# Mutational analysis of a helical minibinder against a Bacteroidota virion structural protein

The starting design was a 64-residue minibinder that laid two helices against a virion structural protein from Bacteroidota, or possibly one domain of it. All structures and binding effects described here were computed, and none was measured.

Target sequence: MAETRIRLDKQIQKASKVNQFPLSDANGELQYADLNGVIKAGETLTRLDSVEIVGGDLIIKYTAEDGQQQVRSTKLQINQTDINVADAKLENPSAGVYRLLLTETDGTTYPVDLSALLAVVTSNTNYITLSGNGTPGTPLRADPTTAFFNLIPKVLDNLNDCTVTNALIDEQAAKPGDVVLVWDRDMKQWVPRSSSSMDNYREITETFPDLRAGNIAPLQYRINQLVPQSIKVFRNGLRQLLGVDYTLGRQGEPDTNEIVFSVPFKDSYPETIIVDYRPLPNAVLA

Starting binder sequence: GLDDMTIEELLAEISATNEAYKEAKEAAERGDPGAEQRVRELNRRIIQLILALITAIIEDIINS

This is the structural model for those sequences.
């Protein structure tokens, strides 16, 4: 008995109908196909078409694996008038039941069960149930099992790079704003977050309206808790240049909260310093 | 048994049994004692051999 094989190793994409699987078509393009159609196209079995005795010859007609009809003729080497066999016939009285019926000249018949030799034997996998015998009345078919359907993602949390459970959504929905999917770089996962907790884009402005002594503007956060490229310093409305007009932290130490200017503030003239920056998500006040 | 015989062996046995069958039929026509019984026995043997032959040929076709 030949084993029927189905290629199920292709990545599953969303199908337009139930029981479809993505396969390459004749042009090499990926298309969804009916699983039952794939099984029939891949099946190549020798099929008996008829058995007869004519004129002392045994004639067996069959369809070979390549689809060509063939005839096997065997001479019984006896005179037809000397034997009492009038006919031989192949019968398929029901699905999976095959018998050879030999008929004598007086009408007496002798059935021989050929079912074990001629029946298509199918084998199931955990994911596919195979049924049918390959006849037009009971064609071969493949039906996905529950285990197969459980492999198909039906919610975002089924995807390998998504952690989106109802509990996590509810936790974020209790906060102000909308719940959005965010790529978490540490987890390498899409996760739900409240839009109000996306502080990465919130810019903070600190204003020092009247500095008259020293050379330091102390921020609310330590320098090492800020997005490094987000810091903009203005002195009396003029954008300042890092490394020329100011430095970040005392003596280049970023764990302080200080903007240190190269030119000290003067007592005789009020100076207004404005610093724009974005704190990191978990920044703590200095 | 019959299931152990090759196609060539089955054909040869059919031919030999048919010869015996013909002789038994002629003897039965003459009224020879026991000839009718031999005819029935040889007829059953011929049927069995033909069925075995067909089965062997089918196996050869399927396994080729």

The second helix supplied most of the interface. Its I50, L51, L53, I54 and I58 covered a hydrophobic surface formed by target strand residues, including L48, L58, L100 and L102. At one end, binder N43 and I47 met target E104; at the other, binder D60 paired with target R72, and binder I61 rested against target I60, Y62 and R72. The first helix ran past target T74, I78 and D82.

Each mutant was derived from and compared with the best design available at that point, termed the working design.

## 1. Positions 18 and 57

Introducing N to S at position 18 and I to E at position 57 increased the binder's predicted affinity. I57 had lain against target I60, R72 and T74. Glutamate kept the first contact while forming a salt bridge with R72 and a hydrogen bond with T74, which plausibly suited this partly polar site. S18 exchanged contact with target I78 for a hydrogen bond to the backbone of target N79. The two effects could not be separated, and both mutations were carried forward.

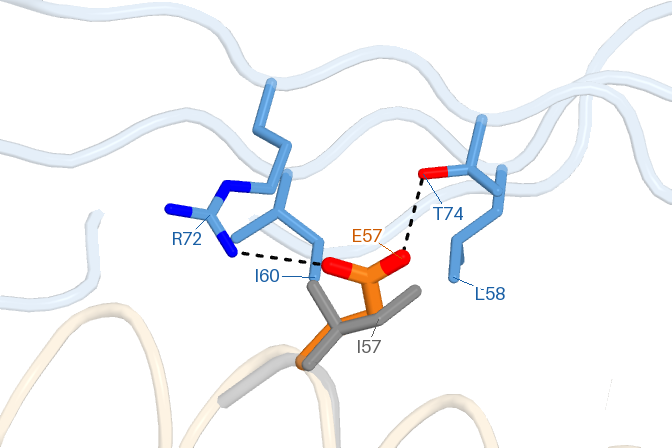
I to E at position 57, with the old side chain in gray, the new one in orange, and target L58, I60, R72 and T74 in blue. Only one of the repeated predictions is pictured each time, with dashes for its possible hydrogen bonds; only those that persist from model to model count as bonds in the text.

## 2. Positions 11 and 25

Per the model, L to Q at position 11 with K to Q at position 25 probably left recognition of the target intact. Whereas L11 had touched target T74, Q11 met target Q77 and hydrogen-bonded to the backbone of target K75. Q25 stayed against target D82 but lacked the lysine's salt bridge. These changes may have been minor or mutually compensating, and neither was adopted.

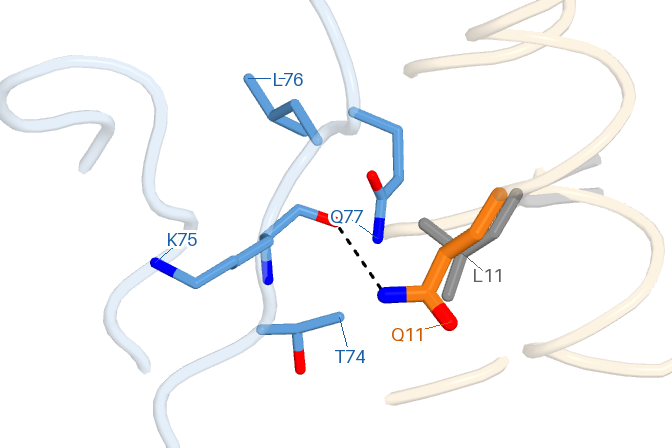
L to Q at position 11, beside target T74, K75, L76 and Q77.

## 3. Positions 21 and 61

The mutant with Y to L at position 21 and I to S at position 61 looked, in prediction, like a far worse binder than the working design. Y21 had contacted target D82 and hydrogen-bonded to target N84, while I61 had nestled among target I60, Y62 and R72. The mutant could not be placed reliably, so lost hydrogen bonding and reduced nonpolar bulk remained only possible explanations. It was discarded.

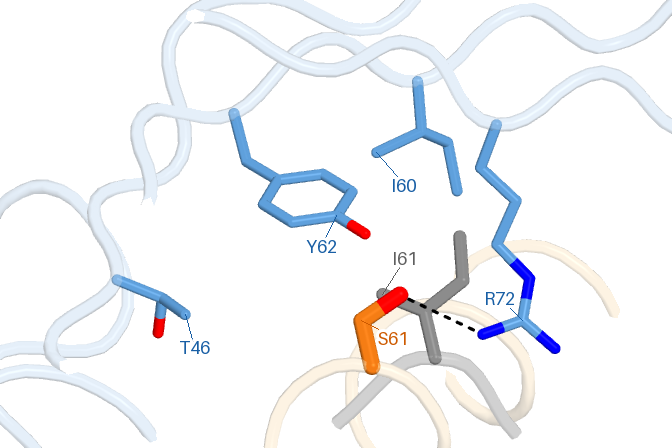
I to S at position 61, with target T46, I60, Y62 and R72.

## 4. Positions 15 and 61

With S to Q at position 15 and I to M at position 61 in place, predicted binding fell sharply. Residue 15 only grazed target Q77 in either form. M61 retained target Y62 and reached T46, but left target I60 and R72. This suggested that the site favored isoleucine's branched shape as well as its hydrophobicity, although the mutation was not tested alone. The working design was unchanged.

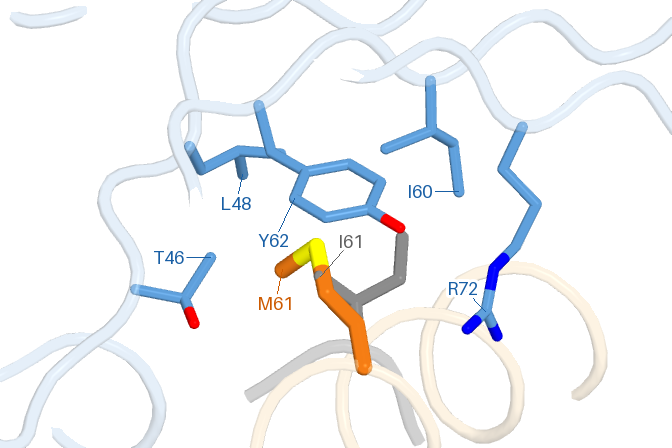
I to M at position 61, among target T46, L48, I60, Y62 and R72.

## 5. Positions 54 and 58

Introducing I to Y at both positions 54 and 58 greatly decreased predicted affinity. I54 had sat on target L58 and L100, and I58 on target L48 and L117. No dependable bound arrangement emerged for the mutant, which was rejected. Two large rings with polar hydroxyls were presumably difficult to accommodate among these leucines.

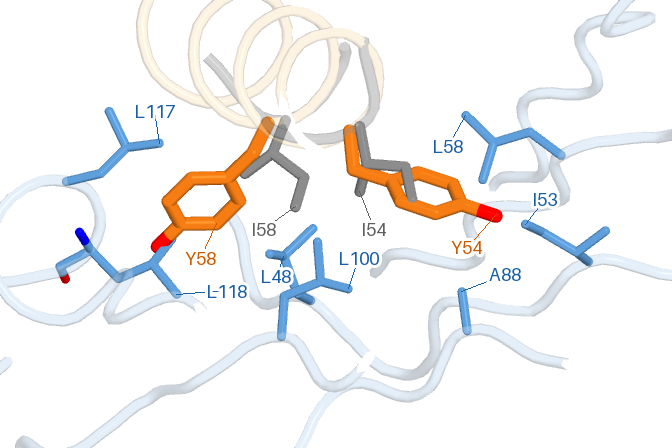
I to Y at positions 54 and 58, laid onto the earlier design's pose, with target L48, I53, L58, A88, L100, L117 and L118.

## 6. Positions 21 and 47

Per the model, Y to F at position 21 with I to R at position 47 probably enhanced recognition. I47 had presented a nonpolar side chain to target L102, E104 and Y110. Arginine instead formed a salt bridge with E104 and both touched and hydrogen-bonded to Y110, an apparently closer chemical match. F21 gave up the hydrogen bond to target N84 but lay across target D82, I83 and N84. Either mutation could have contributed, and both entered the working design.

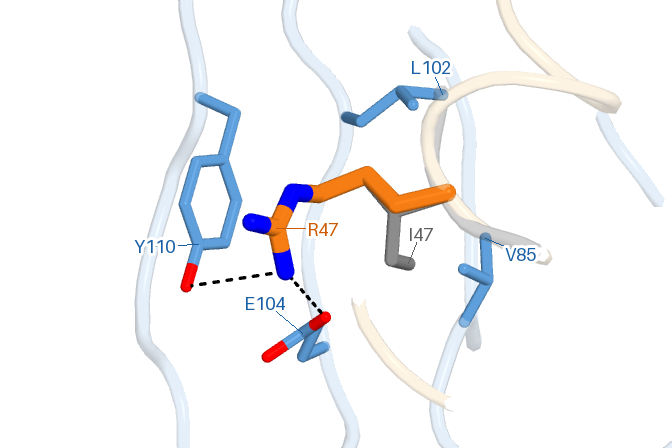
I to R at position 47, with target V85, L102, E104 and Y110.

## 7. Positions 51, 55 and 62

The mutant combining L to I at position 51, T to I at position 55 and I to L at position 62 looked like a better binder in the model. I51 kept target V112 and added L102. I55 reached target L114, where threonine had made no stable contact, and L62 kept target L117 while adding T46. Together they appeared to extend coverage of the hydrophobic surface, and all three were retained.

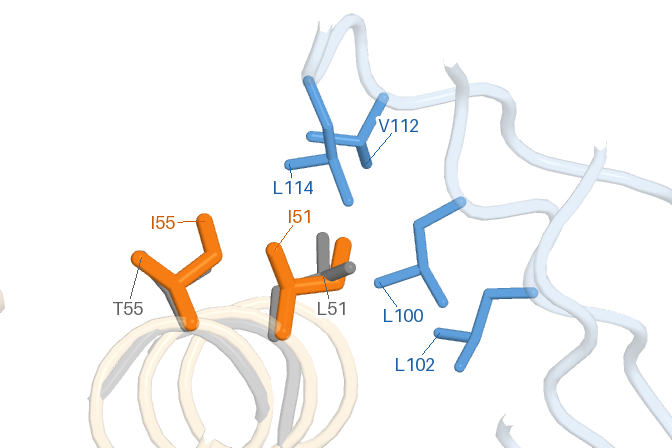
L to I at position 51 and T to I at position 55, with target L100, L102, V112 and L114.

## 8. Positions 18 and 61

With S to D at position 18 and I to M at position 61, computed binding fell. S18 had by now only skimmed the target, whereas D18 contacted target I78 and hydrogen-bonded to the N79 backbone. M61 touched target L48, Y62 and R72 but again missed target I60. The recurrence cast suspicion on methionine, although binder K25 also lost its hydrogen bond to the target D82 backbone. Neither mutation was kept.

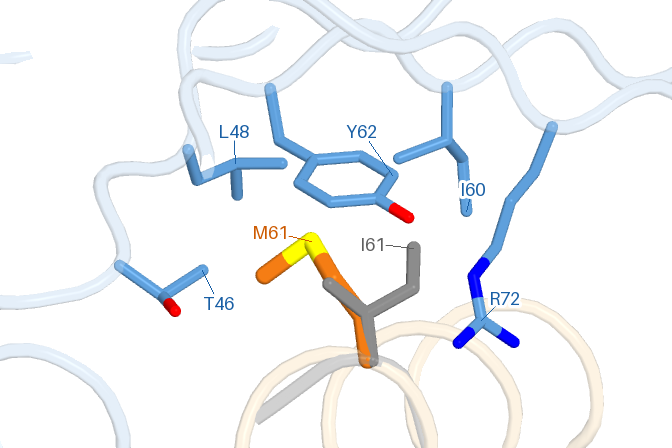
I to M at position 61, with target T46, L48, I60, Y62 and R72.

## 9. Positions 47 and 59

Introducing R to K at position 47 and E to M at position 59 decreased modelled affinity. Lysine preserved the salt bridge to target E104 and the hydrogen bond to target Y110, and M59 rested on target L117 as glutamate had. Contacts at the mutated positions therefore did not explain the decline. The mutant was set aside.

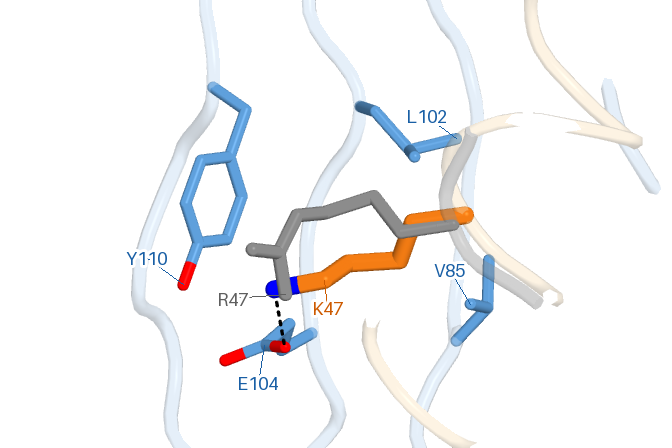
R to K at position 47, beside target V85, L102, E104 and Y110.

## 10. Positions 22, 50 and 54

Per the model, K to Y at position 22, I to R at position 50 and I to M at position 54 together probably impaired recognition severely. K22 had paired with target D82, I50 had covered target V85, and I54 had met target L58 and L100. The mutant's placement was too uncertain to assign contacts. Removing a salt bridge, forcing a charge onto nonpolar surface and reshaping a central side chain were all possible causes. The working design stood.

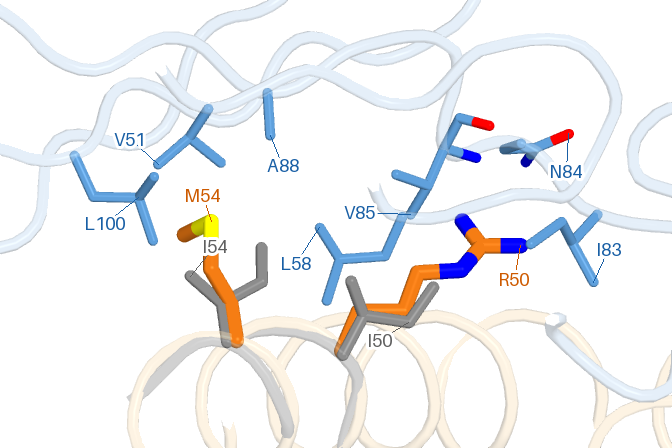
I to M at position 54 and I to R at position 50, laid onto the earlier design's pose, with target residues including L58, V85 and L100.

## 11. Positions 21 and 61

The mutant carrying F to R at position 21 and I to Q at position 61 was predicted to be a far worse binder and was dropped. R21 remained against target I83 and N84 and hydrogen-bonded to the D82 backbone. Q61 kept target Y62 and formed hydrogen bonds with target Q70 and R72, but lost target I60. The new polar bonds seemingly did not compensate for the nonpolar contact surrendered.

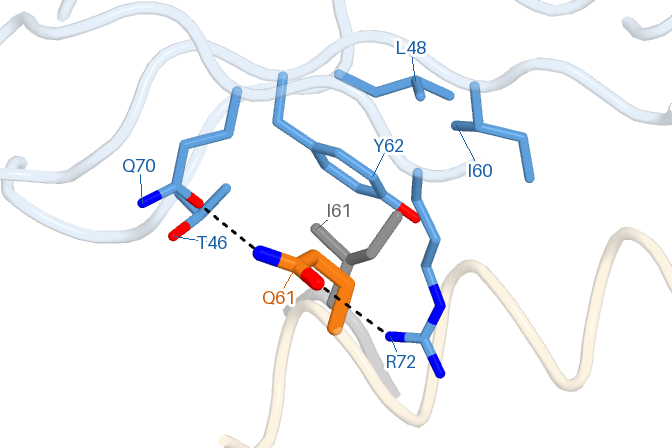
I to Q at position 61, with target T46, L48, I60, Y62, Q70 and R72.

## 12. Positions 21 and 47

With F to N at position 21 and R to M at position 47 in place, predicted binding stayed about level. N21 replaced the ring's broad contact with a hydrogen bond to target D82. M47 lay against target V85, E104 and Y110 without a salt bridge, while binder S18 gained hydrogen bonds to target N79 that may have offset the losses. Neither the ring nor the arginine appeared indispensable, but the working design kept both.

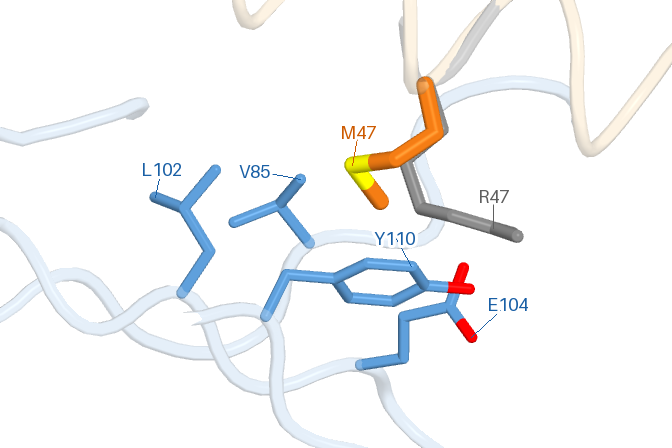
R to M at position 47, with the old binder laid onto the new pose, beside target V85, L102, E104 and Y110.

## 13. Positions 43 and 54

Introducing N to Y at position 43 and I to Y at position 54 greatly decreased computed affinity. Y43 kept a hydrogen bond to target E104 but lost that to N84. Y54 retained target L58 and L100 and also reached target V51, I53, I60, A88 and the E52 backbone. Meanwhile, binder F21 lost target I83 and N84, suggesting that the added bulk disturbed the seating of the first helix. Despite the tyrosines' wider reach, the mutant was rejected.

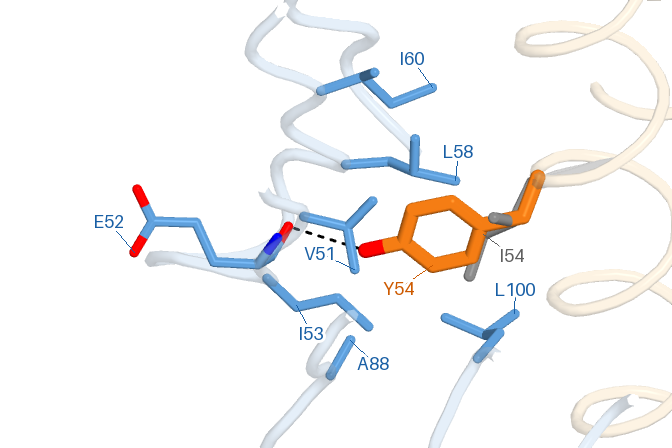
I to Y at position 54, among target V51, E52, I53, L58, I60, A88 and L100.

## 14. Positions 47, 53 and 62

Per the model, R to E at position 47, L to I at position 53 and L to N at position 62 probably impaired recognition. E47 put a negative charge near target E104, where a salt bridge had been. Binder residue 53 shifted from target L58 to L76, and N62 lost target L117 and only brushed T46. Charge repulsion and reduced hydrophobic coverage were both plausible causes, and none of the mutations was retained.

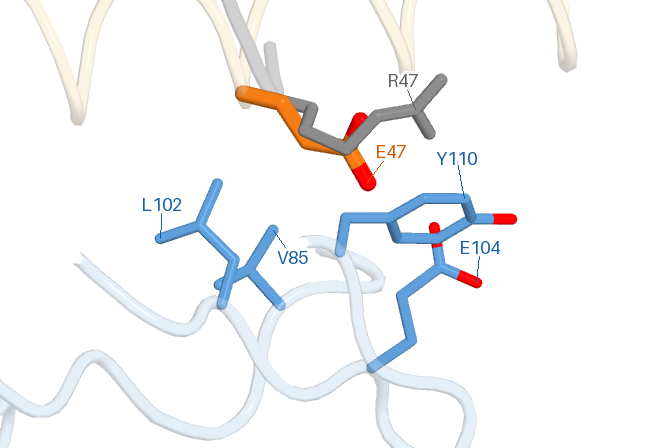
R to E at position 47, with target V85, L102, E104 and Y110.

## 15. Positions 22 and 57

The mutant with K to E at position 22 and E to L at position 57 looked like a worse binder in the model. E22 replaced the salt bridge to target D82 with an encounter between like charges. L57 touched target L58 and I60 but could not reproduce glutamate's bonds to target R72 and T74. Poorer charge complementarity at either site may have been responsible, and the mutant was not adopted.

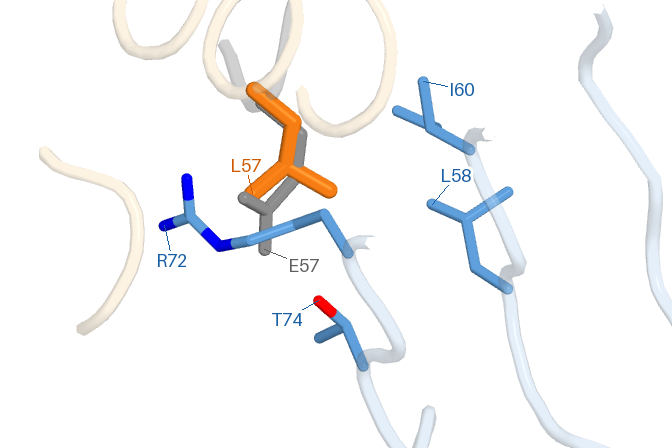
E to L at position 57, with target L58, I60, R72 and T74.

## The final design and the target's preferences

The best design overall was mutant 7, which also carried the mutations of mutants 1 and 6. It was predicted to bind far better than the starting design, and its interface was modelled with confidence.

Final binder sequence: GLDDMTIEELLAEISATSEAFKEAKEAAERGDPGAEQRVRELNRRIRQLIIALIIAEIEDILNS

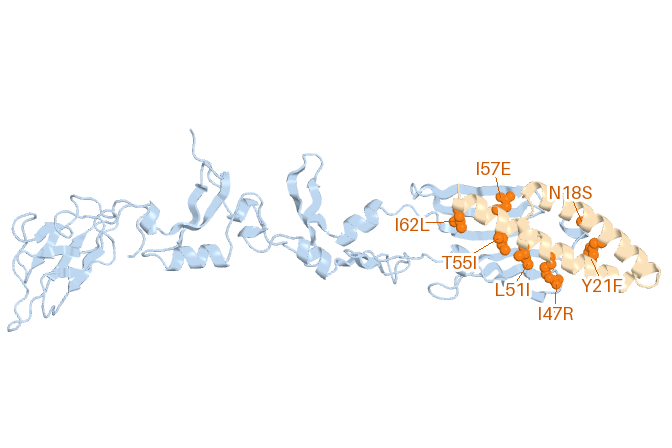
The final complex, with the target in pale blue, the binder in pale orange, and side chains that differ from the start as orange spheres.

Because mutations were always combined, preferences at single positions remained inferences. The predictions favored an aliphatic face on the second helix, with isoleucine at positions 50, 51, 54, 55, 58 and 61 and leucine at 53 and 62. Positions 54 and 61 appeared least tolerant, as every mutant altering either fared worse.

Around this core, the predictions favored complementary charges: binder E57 and D60 against target R72, binder K22 against target D82, and binder R47 against target E104. Phenylalanine at position 21 suited the target loop around I83, although asparagine there together with methionine at 47 served about equally well. The changes to avoid were those associated with weaker predicted binding: aromatic bulk at 54 and 58, methionine or polar residues at 61, charged or polar replacements at 50 and 62, and acidic residues at 22 or 47, where they faced the target's own carboxylates.